Minibinder Trials Against a Chorismate Mutase Domain Protein

The target is a chorismate mutase domain-containing protein from an unclassified member of Candidatus Gracilibacteria, and the sequence used may be one domain of it. The binder is a three-helix minibinder of 94 residues.

Target sequence: MKNLKNLREKIDEIDFLIIELLSERFDVVKEIGDVKKQNGVENPFDEKRWKEVLERNAKKAEEIGISKDFVEKIWEEIHKESLKIEK

Starting binder sequence: SESERFFRGLIGELERLLAAARAGELDYDETLAILWPITATERQQLKARRRRVMASPSLSPAEKDRRLAQIRADSARHTELARIYLPRFREATQ

Predicted complex (target, then binder):
Amino acid sequence: MKNLKNLREKIDEIDFLIIELLSERFDVVKEIGDVKKQNGVENPFDEKRWKEVLERNAKKAEEIGISKDFVEKIWEEIHKESLKIEK
Amino acid sequence: SESERFFRGLIGELERLLAAARAGELDYDETLAILWPITATERQQLKARRRRVMASPSLSPAEKDRRLAQIRADSARHTELARIYLPRFREATQ
Repeated sequence: MKNLKNLREKIDEIDFLIIELLSERFDVVKEIGDVKKQNGVENPFDEKRWKEVLERNAKKAEEIGISKDFVEKIWEEIHKESLKIEK
Repeated sequence: SESERFFRGLIGELERLLAAARAGELDYDETLAILWPITATERQQLKARRRRVMASPSLSPAEKDRRLAQIRADSARHTELARIYLPRFREATQ
């Protein structure tokens, strides 16, 4: 019980940090969207950039023992939200 | 500076909360319930600063770039403070 409670609290701590990093990441995404608007870019989606990011992150995940397919799904959801923020 | 004022306030609140947790006045869940609104407010203030810089008609592009770089550094510092303080809250409430 004590060890399980401690581990659950550590997970909560990690989840908080994940949310904070996502917030920081989305702030940068908003800045990118504003720059694109200032430069007259109509379509925020950059397929080449997206595929580079996805491939690099999935490769890193695999190298450190995290499922490649799992990380790809996570970054797909992050990308969907990022496109909304850039708009 | 805006950055020093921003983080002085945040650190002061974090230290007061930590002291209460160490004194046994709060358990972990109570500590988090107070902490989340504090950090959310500080994060919202960073976002508001960014909006004002981007919307400013009087800042040159170079001045906007410099201020945005400082805001990004402050955002990263907010994250780093969370990394530093969360284990301390957990330890204080064991």

The site lies on the target's helices and is rich in acids. Glu9, Glu13, Glu20, Glu24, Asp27, Glu31 and Asp34 all take part, with two lysines, Lys10 and Lys30, among them. Phe16, Leu17 and Leu21 supply a greasy patch.

The starting binder meets this surface with its helices 2 and 3. In the model, its Arg43, Lys47, Arg50, Arg72 and Arg90 form salt bridges with the target's Glu20, Asp27, Asp34, Glu31 and Glu13, respectively. Its Trp36, Thr39, Ala82 and Leu86 rest on the target's Phe16, while Tyr28 lies against Glu9.

Structures and effects alike are computed from a structure prediction model; nothing here has been measured. Each trial changes the reference, meaning the best design so far, and a variant replaces the reference only if it is predicted to be better. Try to answer each question before reading on.

1. Is the S75Q variant a weaker or stronger partner for the target?
Prediction: Weaker, it appears, by a plain margin, so the starting design remains the reference. Ser75 sits on binder helix 3, where it makes only light contact with the target's Glu24 and Asp27. With glutamine there, the model no longer places the interface confidently, so no new contacts can be read. One inference is that the longer side chain crowds a spot that suits a small one.

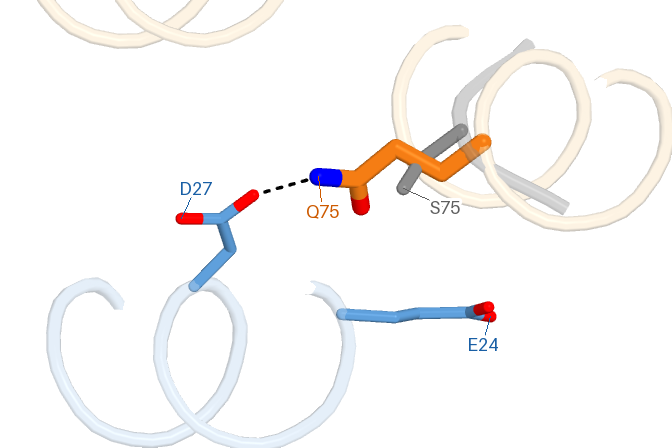
Close-up of S75Q beside the target's Glu24 and Asp27, with the old side chain gray, the new one orange and the target's residues blue. Each close-up shows one of several predicted models, with close polar atoms joined by dashes; only those that persist from model to model count as bonds in the text.

2. Would ordering R43H, S75H and A76N together give me a better binder than I have now?
Prediction: No, a worse binder, plainly so, and the reference stays. Arg43, on binder helix 2, forms a salt bridge with the target's Glu20. Ser75 and Ala76, on helix 3, only brush the target, Ser75 at Glu24 and Asp27 and Ala76 at Glu24. The variant's interface is not placed with confidence. Histidine is often uncharged near neutral pH, so a weaker hold on Glu20 is a reasonable inference, but three mutations came together and none can be singled out.

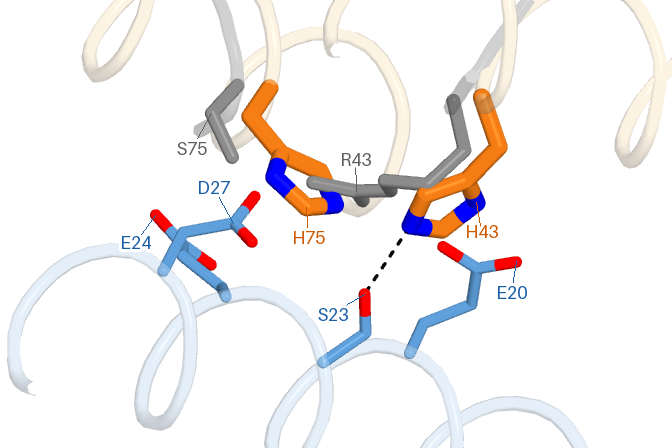
Close-up of R43H and S75H near the target's Glu20, Ser23, Glu24 and Asp27.

3. Does R90A strengthen the binding of the binder to the target?
Prediction: No, binding gets weaker, by a plain margin, and the reference is unchanged. Arg90, near the end of binder helix 3, lies against the target's Glu9 and forms a salt bridge with Glu13, although the target's Lys10, also positive, is close by. The model gives no reliable position for the alanine variant's interface. Alanine has neither charge nor reach, so the likely cost is the lost pairing with Glu13.

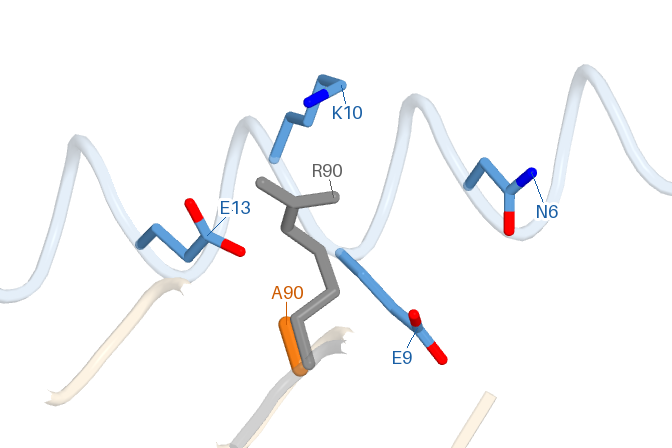
Close-up of R90A near the target's Asn6, Glu9, Lys10 and Glu13.

4. Should I expect the combination R43P, S75V and L86N to boost binding?
Prediction: No, expect a plain decline; the reference holds. In the reference, Arg43 pairs with the target's Glu20, Ser75 grazes Glu24 and Asp27, and Leu86 on helix 3 nestles against Glu13, Phe16 and Leu17. The variant's own contacts are too uncertain to describe. Proline commonly disrupts a helix, and asparagine is a polar replacement in a greasy spot, so either could plausibly hurt. The trial cannot say how much each mutation contributes.

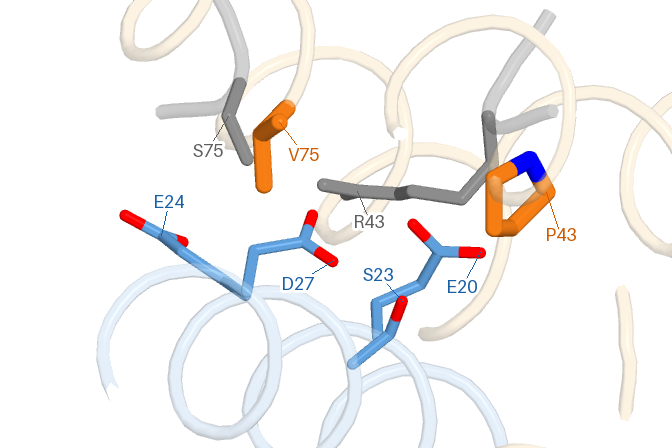
Close-up of R43P and S75V, with the variant laid onto the earlier design's pose, near the target's Glu20, Ser23, Glu24 and Asp27.

5. Is there any binding benefit from R50T?
Prediction: None. It's a liability, and a plain one, so the starting design is still the reference. Arg50 on binder helix 2 is a busy residue: it forms a salt bridge with the target's Asp34, hydrogen-bonds to the backbone of Lys30, and lies along Lys30 and Glu31. With threonine, the interface is not confidently modelled. Threonine is short and uncharged, so it probably cannot replace the pairing with Asp34.

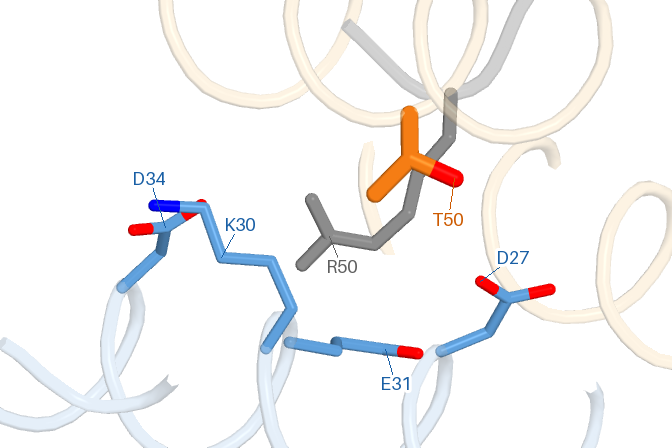
Close-up of R50T near the target's Asp27, Lys30, Glu31 and Asp34.

6. Would you be so kind as to tell me whether the Y28W variant binds the target more tightly or more loosely than the reference does?
Prediction: More tightly than the reference, by a large margin. Y28W is carried forward and the variant becomes the new reference. Tyr28, at the start of binder helix 2, rests only on the target's Glu9. Trp28 covers Glu9, Asp12 and Glu13 and adds a hydrogen bond to Asp12. Nearby, the binder's Leu32 now packs against Asp12, and its Thr39 gains a hydrogen bond to Glu20. The inference is that tryptophan's larger aromatic surface, which still carries a polar N–H, covers more of this edge of the site.

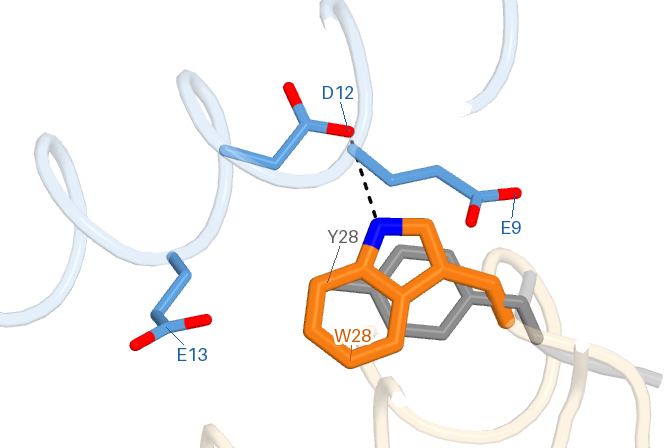
Close-up of Y28W near the target's Glu9, Asp12 and Glu13.

7. Is the R72K variant a weaker or stronger partner for the target?
Prediction: Weaker, it appears, and by a large margin; the Trp28 design remains the reference. Arg72 on binder helix 3 forms a salt bridge with the target's Glu31. Lys72 keeps the positive charge but is modelled with only slight contact to Glu31. Charge alone therefore seems insufficient here, and arginine's broader charged group may be what holds the pairing.

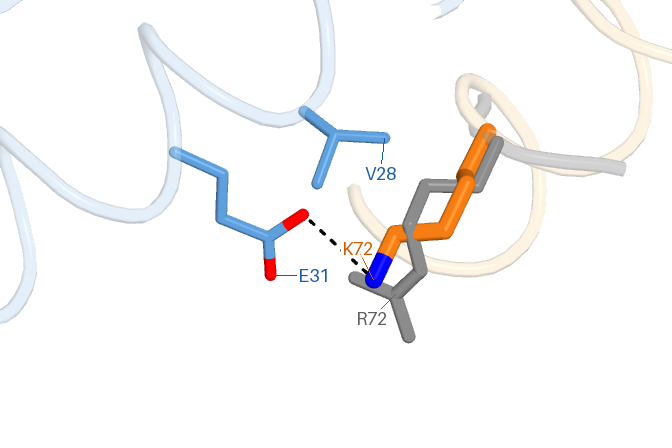
Close-up of R72K near the target's Val28 and Glu31.

8. Would ordering T39S, R72Q and R90K together give me a better binder than I have now?
Prediction: No, a much worse binder, and the reference stands. Ser39 keeps both of Thr39's contacts, packing on the target's Phe16 and hydrogen-bonding to Glu20. Gln72 gives up the salt bridge with Glu31 for faint contacts. Lys90 loses the salt bridge with Glu13 but gains a hydrogen bond to Asn6. Elsewhere, the binder's Gln94 gains a hydrogen bond to Glu9, while Lys47 loses its salt bridge with Asp27 and Leu68 its packing on Glu31. Fewer charge pairs on an acidic surface is the likely theme, though the blame cannot be divided.

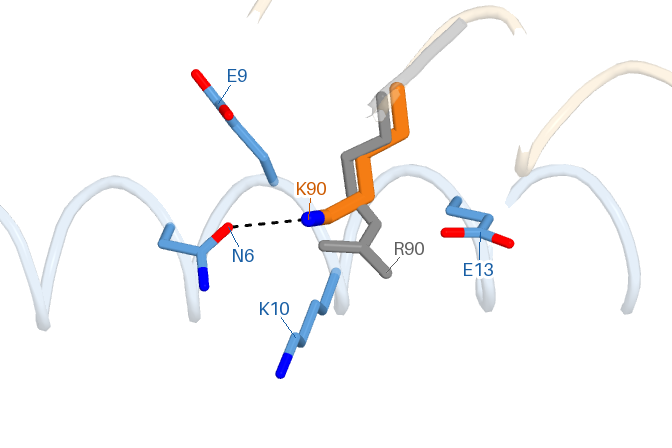
Close-up of R90K near the target's Asn6, Glu9, Lys10 and Glu13.

9. Does the set R43E, R50Q and S75L strengthen the binding of the binder to the target?
Prediction: No, binding gets much weaker, and the reference is kept. Arg43's salt bridge with the target's Glu20 gives way to Glu43, which hydrogen-bonds to Ser23 but sits close to Glu20 and Asp27, both also negative. Gln50 barely reaches Glu31, where Arg50 had packed on Lys30 and Glu31. Leu75 makes the same light contacts as Ser75, and the binder's Leu68 loses its packing on Glu31. Repulsion between like charges around position 43 is a fair inference, but the mutations were not tested apart.

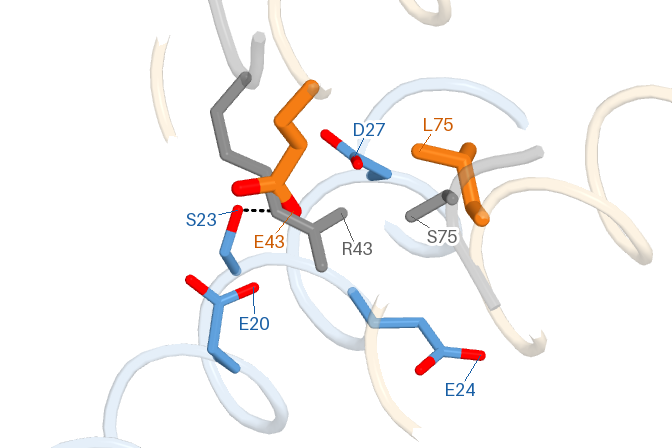
Close-up of R43E and S75L near the target's Glu20, Ser23, Glu24 and Asp27.

10. Should I expect L32M, R72H and L86H together to boost binding?
Prediction: No, expect a large decline; the reference does not change. The starting contacts are Leu32 on the target's Asp12, Arg72 in its salt bridge with Glu31, and Leu86 against Glu13, Phe16 and Leu17. The variant's interface is not resolved with confidence. Histidine is more polar than leucine, so it probably suits the greasy contact at position 86 less well, but the other two mutations may matter as much.

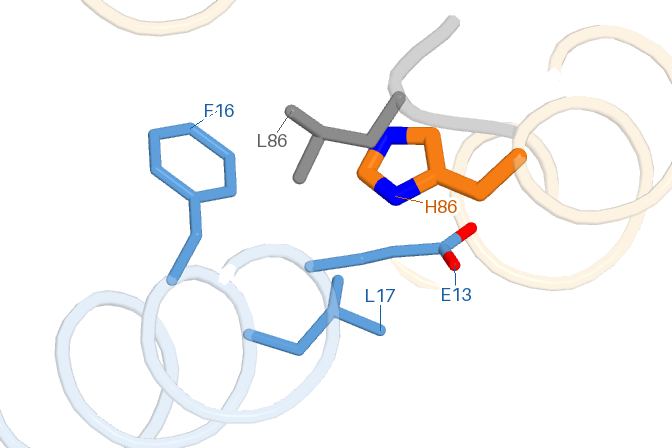
Close-up of L86H near the target's Glu13, Phe16 and Leu17.

11. Is there any binding benefit from A76R?
Prediction: No benefit, no harm. The two designs come out about equal, and the reference keeps Ala76. This residue, on binder helix 3, lightly touches the target's Glu24, and so does Arg76. An arginine near a glutamate might be expected to form a salt bridge, but none is modelled, which fits the flat result.

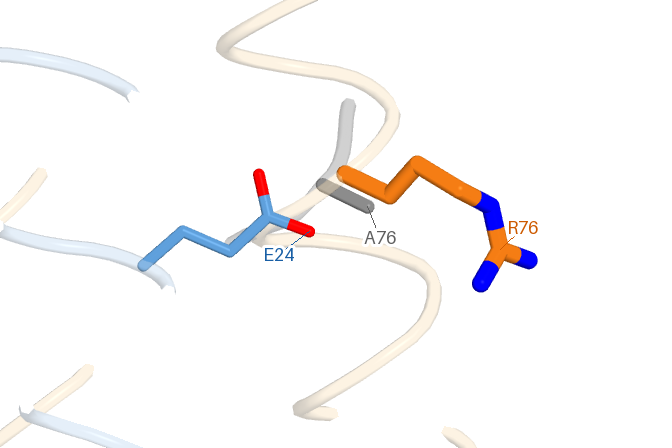
Close-up of A76R near the target's Glu24.

12. Would you be so kind as to tell me whether the R72F variant binds the target more tightly or more loosely than the reference does?
Prediction: More loosely, unfortunately, and by a large margin; Arg72 stays in the reference. Phe72 does find contacts, packing on the target's Val28 and Glu31, but the salt bridge with Glu31 is gone. The inference is that greasy contact does not repay the loss of a charge pair here.

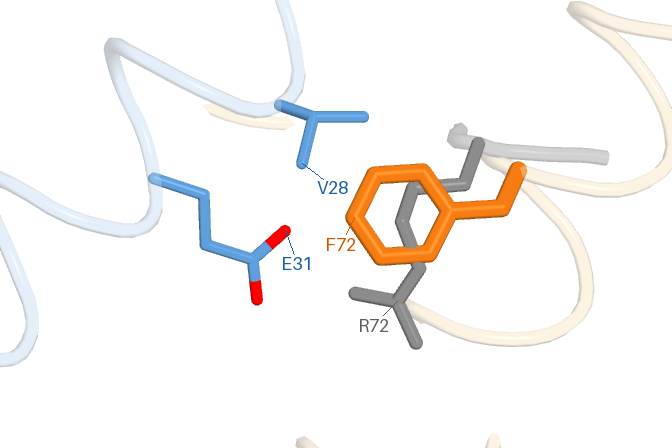
Close-up of R72F near the target's Val28 and Glu31.

13. Is the R50K variant a weaker or stronger partner for the target?
Prediction: Weaker, it appears, by a plain margin, so the reference keeps Arg50. In the current reference, Arg50 packs on the target's Lys30 and Glu31. Lys50 packs on Glu31, forms a salt bridge with it and hydrogen-bonds to the backbone of Asp27, but no longer packs on Lys30. On paper that looks like a fair exchange, so the contacts do not explain the predicted loss.

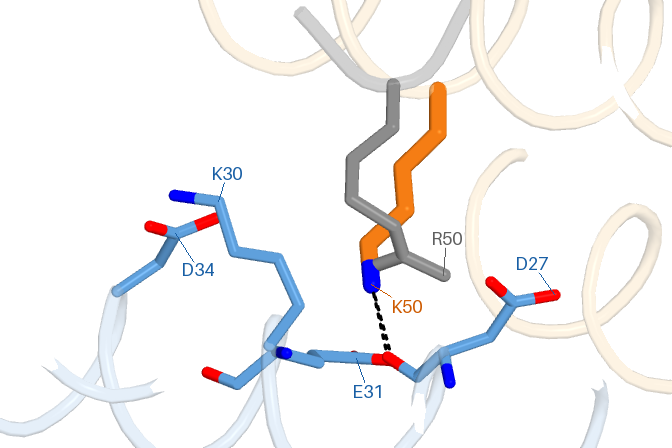
Close-up of R50K near the target's Asp27, Lys30, Glu31 and Asp34.

14. Would ordering E13A, T39S and K47R together give me a better binder than I have now?
Prediction: Yes, a better binder, by a plain margin. All three mutations are carried forward into a new reference. Residue 13, on binder helix 1, has no steady contact with the target before or after. Ser39 keeps the packing on Phe16 and the hydrogen bond to Glu20. Arg47 keeps Lys47's salt bridge with the target's Asp27 and adds a hydrogen bond to Ser23. That is the only visible gain, and arginine does have more hydrogen-bonding groups than lysine, but the trial cannot assign the credit to any one mutation.

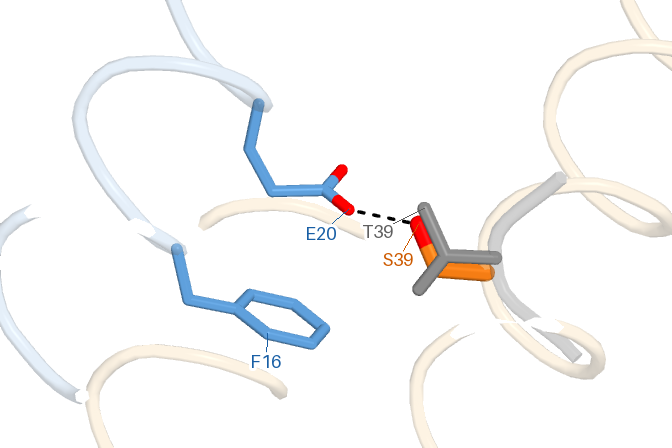
Close-up of T39S near the target's Phe16 and Glu20.

15. Does M54R strengthen the binding of the binder to the target?
Prediction: No, binding stays about the same, and the reference keeps Met54. This residue, toward the end of binder helix 2, lightly touches the target's Asp34 and Gln38. Arg54 packs on Asp34 and forms a salt bridge with it, while the binder's Leu68 loses its packing on Glu31. The gain and the loss may roughly cancel.

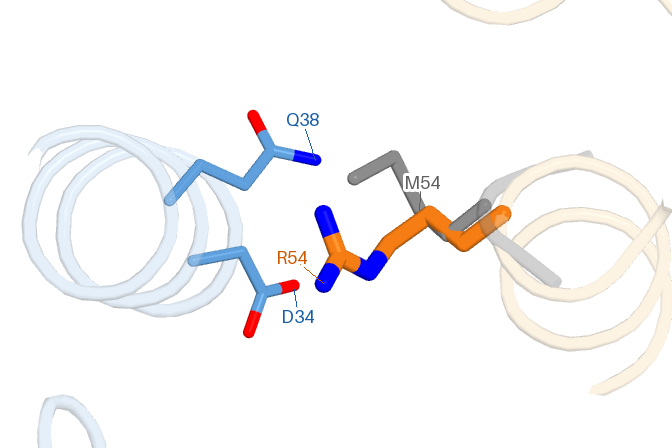
Close-up of M54R near the target's Asp34 and Gln38.

16. Should I expect R43Y, R47S and L68H together to boost binding?
Prediction: No, expect a large decline; the reference remains in place. The mutations replace Arg43, paired with the target's Glu20; Arg47, paired with Asp27 and hydrogen-bonded to Ser23; and Leu68, packed on Glu31. The variant's interface cannot be read with confidence. Removing two positive charges that face acids is the likeliest problem, although the effect of L68H cannot be separated.

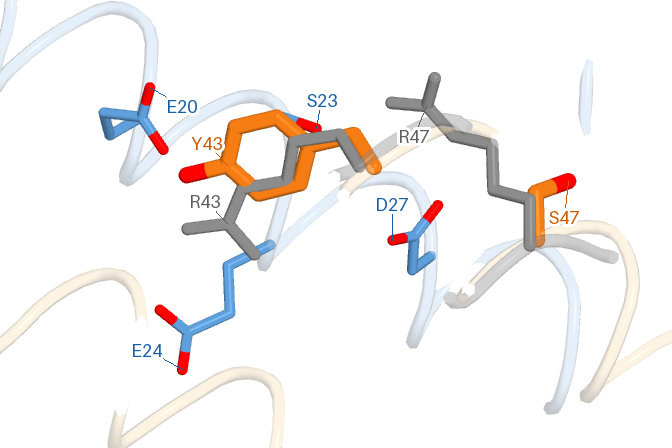
Close-up of R43Y and R47S, with the variant laid onto the earlier design's pose, near the target's Glu20, Ser23, Glu24 and Asp27.

17. Is there any binding benefit from L32W, W36Y and R47Y together?
Prediction: None. It's a large liability, and the reference is unchanged. Trp32 leaves the target's Asp12 and packs on Phe16, where Tyr36 also packs, as Trp36 did. Tyr47 only skims Ser23 and Asp27, losing the salt bridge. The binder's Arg43 partly steps in, packing on Ser23 and pairing with Asp27, while its Arg50 comes close to the target's Lys30, also positive. The lost charge at position 47 may contribute, but the three mutations cannot be untangled.

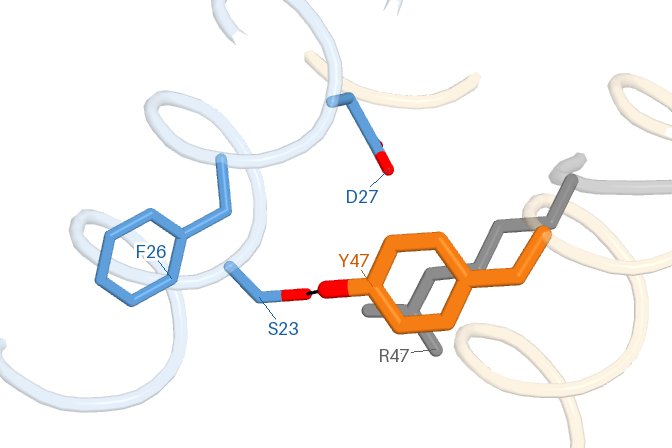
Close-up of R47Y near the target's Ser23, Phe26 and Asp27.

18. Would you be so kind as to tell me whether the H78Q variant binds the target more tightly or more loosely than the reference does?
Prediction: More tightly than the reference, by a plain margin, so H78Q is carried forward. His78, on binder helix 3, makes only slight contact with the target's Glu20 in the current reference. Gln78 forms a hydrogen bond to it. Glutamine is neutral, polar and able to hydrogen-bond with an acid, which plausibly suits this spot.

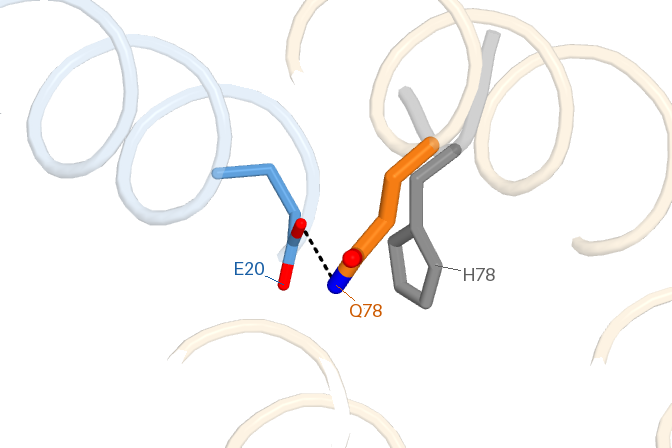
Close-up of H78Q near the target's Glu20.

The best design overall is this last one. It carries E13A, Y28W, T39S, K47R and H78Q, and is predicted to be far better than the starting binder, with a confidently modelled interface.

Final binder sequence: SESERFFRGLIGALERLLAAARAGELDWDETLAILWPISATERQQLRARRRRVMASPSLSPAEKDRRLAQIRADSARQTELARIYLPRFREATQ

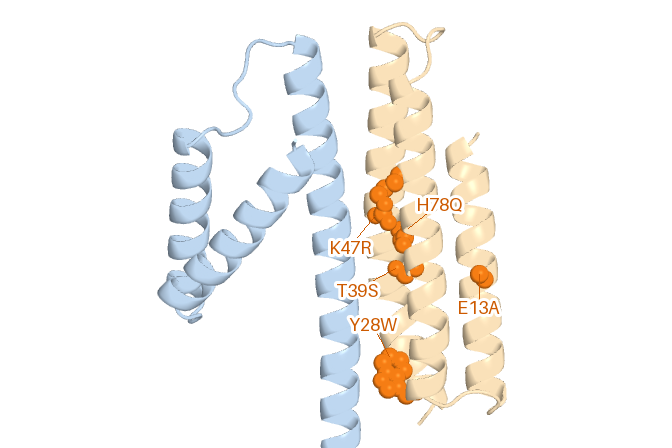
The whole final complex, with the target pale blue, the binder pale orange and the side chains that differ from the start shown as orange spheres.

What this target wants from a binder

The predictions favor a row of arginines facing the target's acids. Arg72, opposite Glu31, has the clearest support: lysine and phenylalanine each cost a great deal when tried alone. Arg50, near Lys30, Glu31 and Asp34, also looks hard to replace, since threonine and lysine each do worse alone. At position 90, alanine alone is worse, which favors keeping the arginine that pairs with Glu13. Arg43, opposite Glu20, and Arg47, opposite Asp27, fit the same pattern, but their replacements were tested only in groups.

Position 28 favors a large aromatic side chain that can also hydrogen-bond: tryptophan does far better than tyrosine beside Glu9 and Asp12. Position 78 favors glutamine over histidine, next to Glu20. Around Phe16 and Leu17, the sensible choice is to keep Leu86 and Trp36, though the evidence there comes only from combined mutations.

Position 75 seems best left as a small serine. Glutamine alone is worse there, and the groups containing histidine, valine or leucine also fail. Positions 54 and 76 are more forgiving: arginine changes little at either, so an extra positive charge is not automatically a gain.

Above all, avoid giving up an established charge pair for a neutral or greasy side chain, and be wary of placing an acid near Glu20 and Asp27. Do not assume that lysine can stand in for arginine, either. These are the leanings of a model, and only an experiment can show whether any of these designs binds.